A surface that mixes charged side chains with small nonpolar patches poses a chemical problem: a binder has to cover the patches without burying a charge that has no partner. The head-tail adaptor protein from Pyramidobacter presents such a surface across its strands and loops, and the binder here is a nanobody. All structures and changes in binding come from a computational model that scores predicted interfaces, and none is measured.

Target sequence: MNPGKLNRKVAIEFPRAENDGMGGRSVAWIPLCSVWACFEKPAATTEIQQGGVVSAVTYPVTIRYRADVKPGCRLIYAGRTYRILDVWDIGMELTRMNCEEVKRNAP

Starting nanobody: QVQLVESGGGLVQVGGSLRLSCVVSGSDFRYAYIGWYRQAPGKRREMVADIITDAFTFYAGSVKGRFTISRDNAKKTSYLQMNNVKPEDTGVYYCRLEYDGEYWGQGTQVTVSS

The two are predicted to dock like this:
């Protein structure tokens, strides 16, 4: 495993539900941190679904260790939004995340 | 195609418990937002509970402390555990999935009786 250089500034946010007053819900994204990150080589992730195989592209992203980033947070970089799918630490020194980019016009 | 099938509804006595299930197929369940909504006759459909991940769950104030939403990604299933049910919990309960679009199940009836 090659430790990456932390050279891209990212914002990380966590979700909080807001009542929309109509019996529905909206999600507010609350700032958690702004930190330096390393984006690793993206990988294809394959999922078997009814009617075929679906692939998604994930980006491993590494930051300095912190305990407060959880799956379900999101990461913002260069105007792009990423879902944080998985989070784990590496020796109490680094936090690594698998991230998937949110596409603007998802159906 | 995406399909959501709710089950576990039925008749339950006031103060009792019931567990609803929503099985999802045709979607990347791990990354989807899952919600439970309910609709009583003559009322708007309202949010009951949402789960993004085990770390981020949300509840309507009227059910907080009584209902628990969970998910099992291996089974592509969400659960709504309903405890200490009240007459106002009566209604049709719908599962909602949000990933690359919005999808709804057909609903399961819950009736709370004295």
């Amino acid at each position: 495993m090659n430790p990456g250089k932390l050279n891209r500034k990212v914002a990380i946010e966590f979700p909080r539900a807001e009542n929309d007053g109509m019996g529905g819900r909206s999600v507010a994204w609350i700032p958690l941190c702004s930190v330096w990150a390393c984006f690793e080589k993206p990988a294809a992730t394959t999922e078997i679904q009814q009617g075929g195989v679906v692939s998604a592209v994930t980006y491993p992203v590494t930051i300095r260790y912190r305990a407060d980033v959880k799956p379900g947070c999101r990461l913002i970089y260069a105007g792009r939004t990423y879902r944080i799918l998985d989070v784990w630490d590496i020796g109490m020194e680094l936090t690594r995340m698998n991230c998937e980019e949110v596409k603007r016009n998802a159906p | 195609q995406v399909q959501l099938v709710e089950s576990g509804g039925g008749l339950v006595q006031v103060g009792g418990s019931l567990r609803l299930s929503c099985v999802v197929s045709g979607s990347d369940f791990r990354y989807a937002y899952i919600g439970w909504y309910r609709q009583a006759p003559g009322k708007r459909r309202e949010m009951v509970a949402d789960i993004i991940t085990d770390a981020f769950t949300f509840y309507a104030g009227s059910v907080k402390g009584r209902f628990t939403i969970s998910r099992d990604n291996a089974k592509k299933t969400s659960y709504l555990q309903m405890n200490n049910v009240k007459p106002e919990d009566t209604g049709v309960y719908y599962c909602r999935l949000e990933y690359d679009g919005e999808y709804w199940g057909q609903g399961t009836q819950v009736t709370v009786s004295s």

Numbering is sequential along each chain. Every replacement is in the binder, and each variant is made from, and compared with, the best design so far, called the incumbent.

T53A removes the hydroxyl of a CDR2 threonine that rests on target Pro71 and hydrogen-bonds to its backbone. The variant is predicted to improve binding and becomes the incumbent. Ala53 still touches Pro71, and the nanobody shifts so that its framework Tyr37 meets target Gly24 and its Arg45 bonds to the backbone of target Gly23. The smaller side chain may permit a placement that outweighs the lost hydrogen bond.

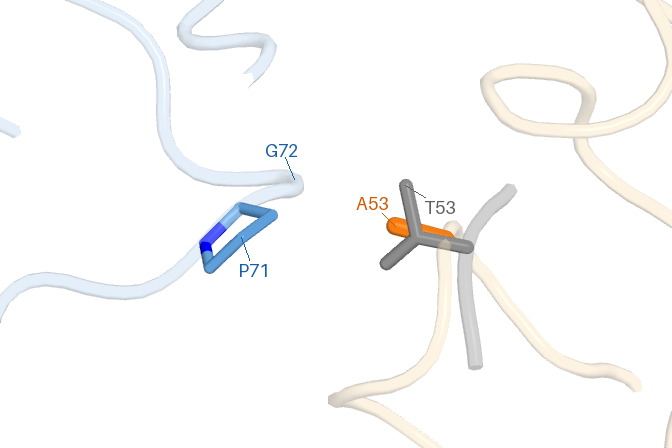
T53A beside target Pro71 and Gly72, with the old side chain in gray, the new one in orange and target residues in blue. In every panel, a dashed line is a polar contact in that particular model; a bond that most other predictions lack is treated as absent in the text.

F56G+D100N alters a CDR2 ring that lies against target Phe14, Pro15, Lys70, Gly72 and Cys73, and a CDR3 aspartate that grazes target Arg83. This variant scores far below the incumbent, and the model cannot place it reliably. Stripping the side chain from a largely nonpolar patch is the likelier cause, although the replacements are not separated.

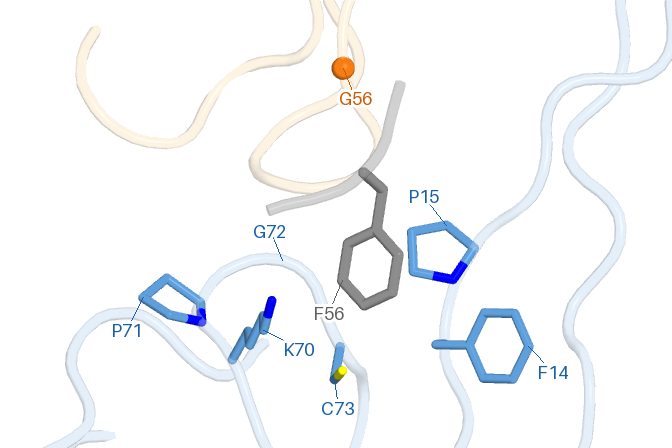
F56G with target Phe14, Pro15 and Lys70 through Cys73.

In Y31D+Y99S+D100E, Asp100 is lengthened and two tyrosines are replaced. Tyr31 of CDR1 contacts target Leu85 and hydrogen-bonds to target Asp86, while Tyr99 of CDR3 lies on target Arg83 and bonds to target Glu100. The combination is predicted to impair binding severely, and no dependable complex emerges. Losing both rings, and bringing a negative charge toward Asp86, could each contribute.

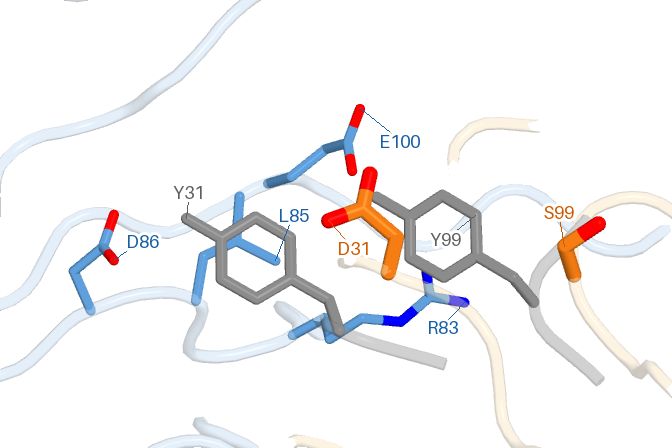
Y31D+Y99S with target Arg83, Leu85, Asp86 and Glu100.

E98N+D100E pairs the same lengthening with replacement of a CDR3 glutamate that forms a salt bridge with target Arg25. The result is expected to be a much weaker binder, and its position on the target is uncertain. Neutral asparagine cannot maintain the ion pair, but D100E may share the blame.

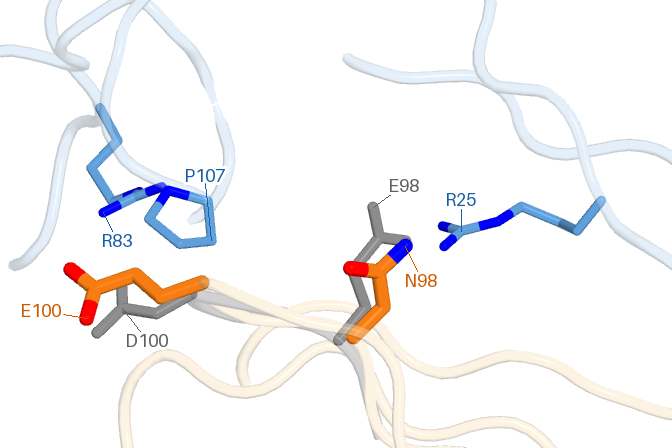
E98N+D100E, laid onto the incumbent's pose, with target Arg25, Arg83 and Pro107.

D54E+Y99W lengthens a CDR2 aspartate with no stable target contact and enlarges the ring that touches target Arg83 and Glu100. The pair is predicted to boost binding, and both replacements are carried forward. Trp99 spans Arg83 and target Leu85 and makes a backbone hydrogen bond with Arg83, while Glu54 stays out of contact. The broad indole, well suited to lying along an arginine and a leucine, is the plausible source of the gain, though it is not tested alone.

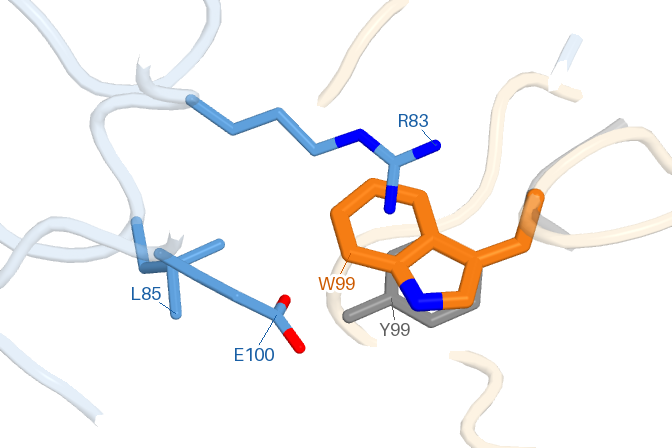
Y99W with target Arg83, Leu85 and Glu100.

Y33L replaces a CDR1 tyrosine that only brushes target Arg25, Val27 and Trp29. It scores far below the incumbent and yields no trustworthy binding mode. Such light contacts do not explain a loss this large.

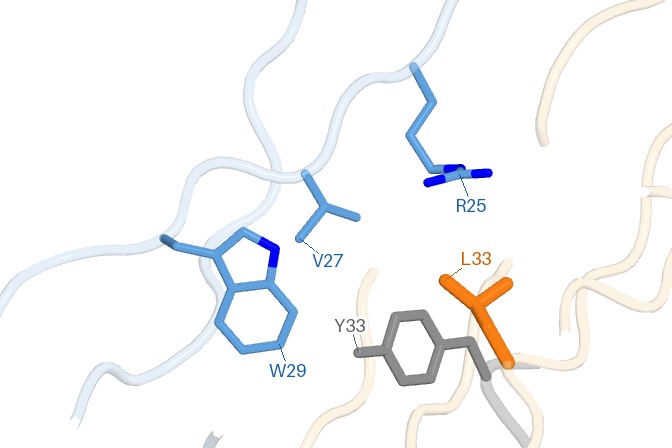
Y33L with target Arg25, Val27 and Trp29.

D50E+A55V enlarges two CDR2 residues. Asp50 touches target Ala17 and pairs with target Arg25, and Ala55 rests on target Lys70. The variant is predicted to diminish binding sharply. Both new residues keep those contacts, while binder Tyr37 gains Arg25 and binder Tyr31 loses its bond to target Asp86. The extra bulk may strain the fit, but the contacts offer no clear explanation.

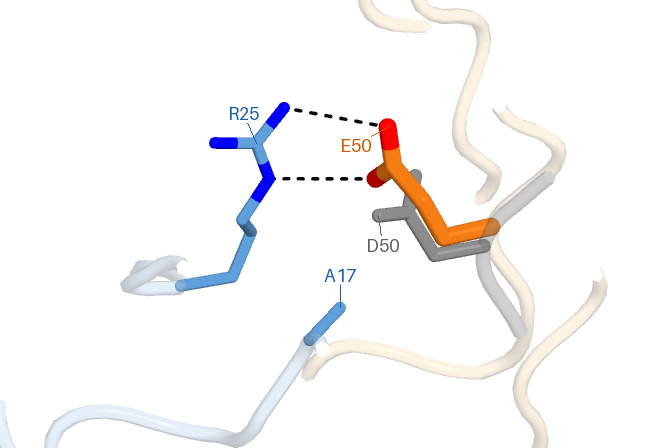
D50E with target Ala17 and Arg25.

D28Y+Y33K+E98D changes a CDR1 aspartate near the like-charged target Glu47, the lightly engaged Tyr33, and Glu98, which pairs with target Arg25 and touches target Pro107. A far weaker binder is expected, with no well-defined complex. Lys33 would bring a positive charge near Arg25 just as the shorter Asp98 loses reach toward it, which may outweigh any relief of repulsion at position 28.

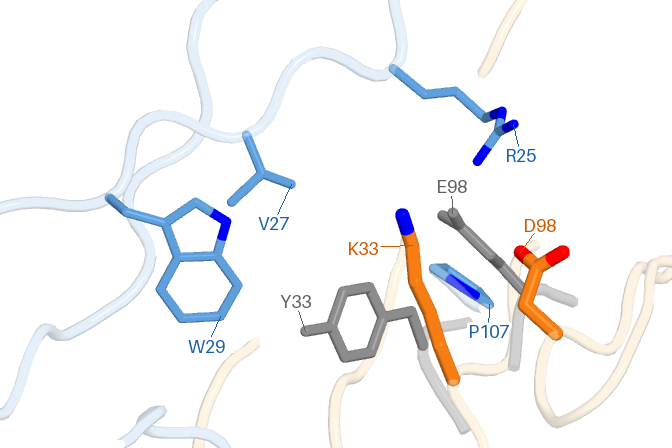
Y33K+E98D with target Arg25, Val27, Trp29 and Pro107.

Y31H+F56I replaces the tyrosine on target Leu85 and Asp86 and the phenylalanine in the patch around target Phe14. Together they are predicted to impair binding greatly. His31 keeps Leu85 but not the bond to Asp86, and Ile56 reaches only target Pro15 and Gly72. Framework Met47 of the binder also loses target Glu18, Asn19 and Arg25. A branched aliphatic chain seems to cover the patch less well than a flat ring, though His31 may add to the loss.

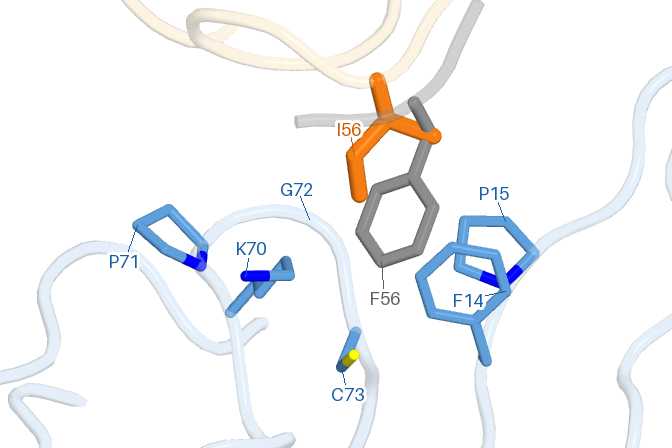
F56I with target Phe14, Pro15 and Lys70 through Cys73.

F58W+W99E+D100Y involves Phe58 of CDR2, which lies along target Pro15, Arg16 and Ala17, together with Trp99 on target Arg83 and Leu85, and Asp100, now salt-bridged to Arg83. The variant scores far below the incumbent and cannot be positioned with confidence. Giving up both the indole and the ion pair at Arg83 is a likely cost, and the effect of Trp58 remains unknown.

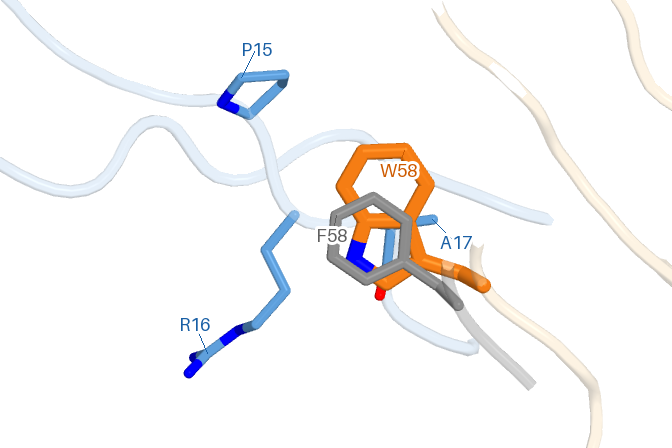
F58W with target Pro15, Arg16 and Ala17.

A53T returns threonine to the position where alanine touches target Pro71. The reversion is predicted to diminish binding. The hydrogen bond to the Pro71 backbone reappears, but binder Arg45 lets go of target Gly23 and binder Met47 bonds there instead. This mirrors T53A and suggests that, in this setting, the framework placement matters more than the local bond.

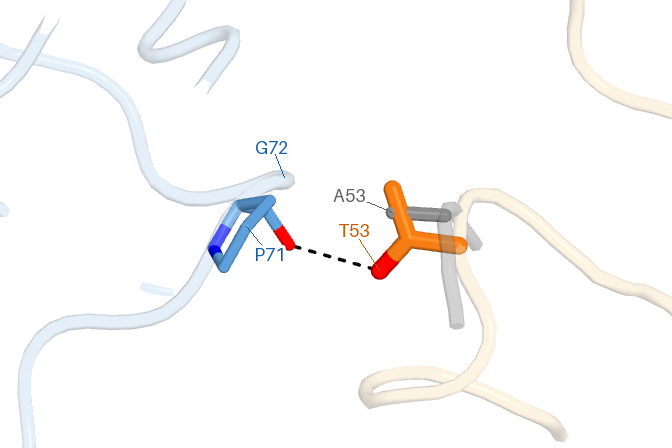
A53T with target Pro71 and Gly72.

F58L exchanges the ring along target Pro15, Arg16 and Ala17 for a smaller aliphatic chain. A large drop in binding is predicted. Leu58 keeps Ala17 and reaches target Glu18 but leaves Pro15 and Arg16, and binder Tyr37 and Arg45 lose target Gly24 and Gly23. Leucine apparently gives up the ring's coverage without supplying an equally useful interaction.

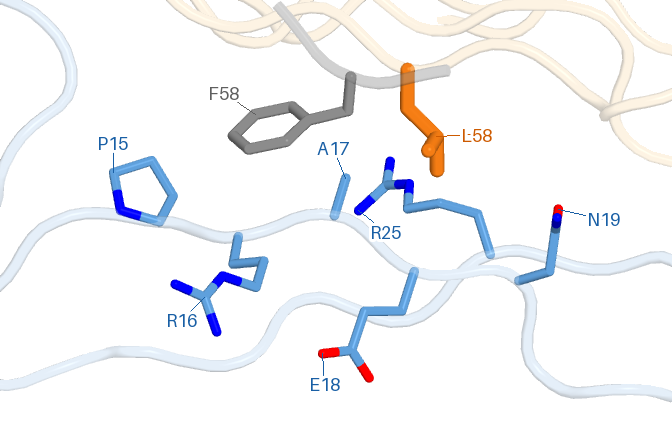
F58L with target Pro15 through Asn19 and Arg25.

D100F puts an aromatic ring in place of the aspartate paired with target Arg83. It scores below the incumbent. Phe100 settles against target Gln49, a contact that evidently does not repay the lost salt bridge.

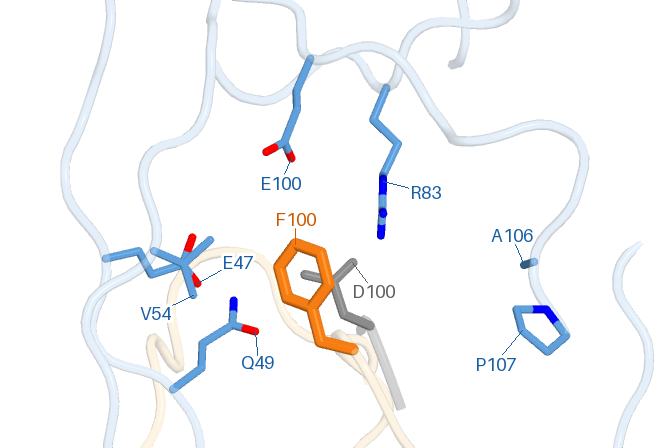
D100F with nearby target residues, including Gln49, Arg83 and Glu100.

W99L shrinks the side chain that covers target Arg83 and Leu85. The variant is expected to be a weaker binder. Leu99 holds no lasting contact with the target, although binder Tyr33 now packs against target Val27. Hydrophobicity alone seems insufficient at position 99, where a large ring supplies the reach.

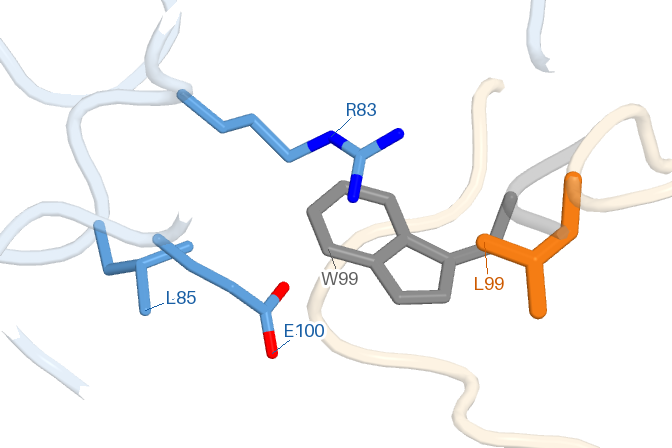
W99L with target Arg83, Leu85 and Glu100.

G101P replaces a CDR3 glycine that has no persistent target contact. It is predicted to impair binding severely, leaving the binding mode unresolved. Proline restricts the backbone where glycine leaves it free, so the cause is probably the shape of the loop.

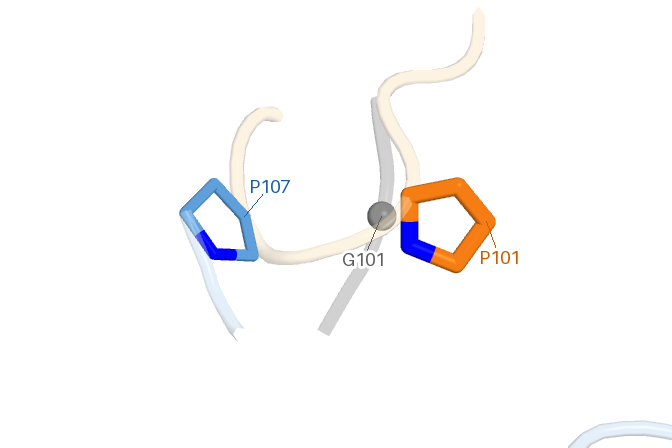
G101P, laid onto the incumbent's pose, with target Pro107.

F56V+G101T places branched side chains at that glycine and at the ring covering the target's Phe14 patch. The variant scores far below the incumbent, without a credible placement. Poorer coverage of the patch and a less flexible CDR3 could each account for this.

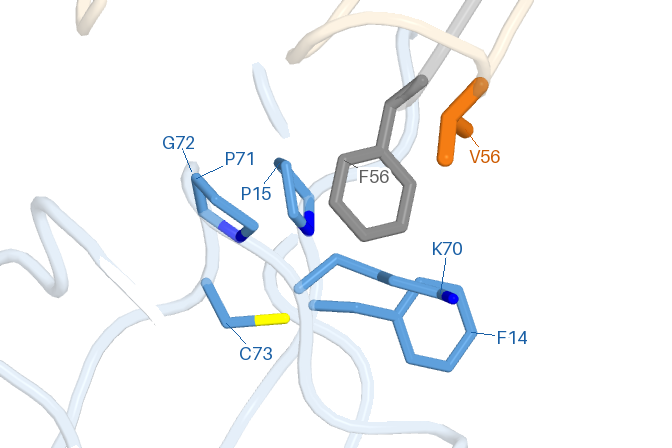
F56V with target Phe14, Pro15 and Lys70 through Cys73.

Y33L+A53T+F58D changes the tyrosine skimming target Arg25, Val27 and Trp29, the alanine on target Pro71, and the ring along target Pro15 through Ala17. The combination is predicted to improve binding and becomes the incumbent. The nanobody shifts, Asp58 forms a salt bridge with Arg25, and Leu33 packs against target Ala17, Arg25, Ser26 and Val27. Thr53 bonds to the Pro71 backbone and also touches target Gly72. Binder Arg30 now pairs with target Glu100, while binder Tyr31 gains target Arg83 and loses its bond to target Asp86.

Y33L and A53T each score below the incumbent when made alone, so their value depends on context. The new ion pair may favor a placement in which both fit, but no variant isolates F58D.

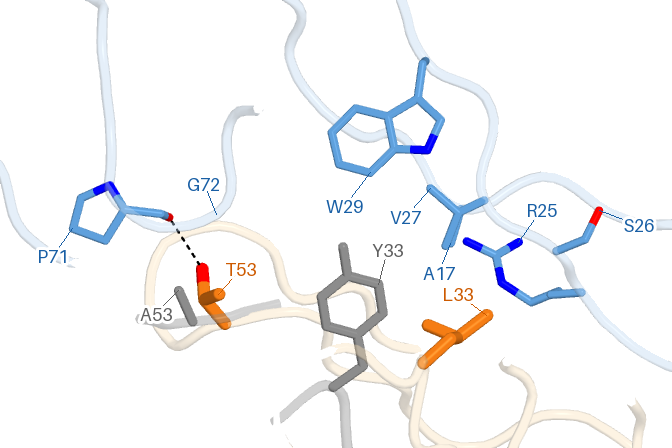
Y33L+A53T with target Ala17, Arg25 through Val27, Trp29, Pro71 and Gly72.

This design is the best overall and scores far above the start, with a confidently modelled interface. Because position 53 has returned to threonine, its net replacements are Y33L+D54E+F58D+Y99W.

Final nanobody: QVQLVESGGGLVQVGGSLRLSCVVSGSDFRYALIGWYRQAPGKRREMVADIITEAFTDYAGSVKGRFTISRDNAKKTSYLQMNNVKPEDTGVYYCRLEWDGEYWGQGTQVTVSS

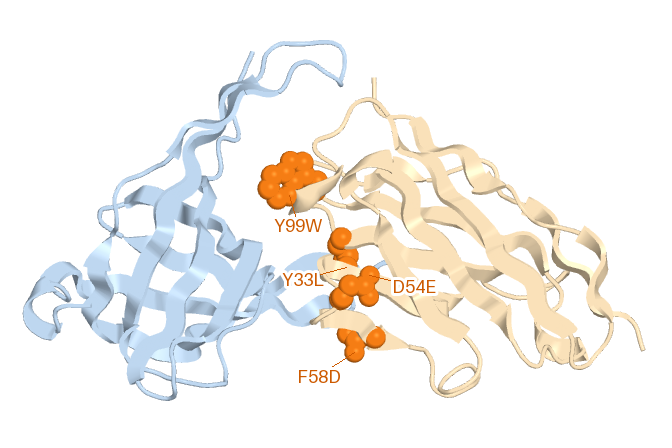
The final complex, with the target in pale blue, the binder in pale orange and side chains that differ from the start as orange spheres.

The predictions favor a binder that surrounds target Arg25 with both charge and packing. Binder Asp50 and Asp58 pair with its charged tip, Leu33 and Met47 lie against it, and Tyr37 and Arg96 bond to its backbone, with Arg96 also pairing with target Asp20. Leu33 and Thr53 are favored in combination with Asp58, whereas tyrosine and alanine fare better alongside Phe58. Aromatic rings are preferred at the other anchors: Phe56 on the patch around target Phe14 and Pro15, Trp99 along target Arg83, and Tyr31 between target Arg83 and Glu100, with binder Arg30 neutralizing that glutamate.

The predictions argue against leucine at binder position 58 or 99, proline at 101, and phenylalanine in place of Asp100, although that aspartate's salt bridge is not among the final contacts. On the weaker evidence of combined replacements, they also disfavor smaller side chains at 31, 56 and 98, and added bulk at 50 and 55.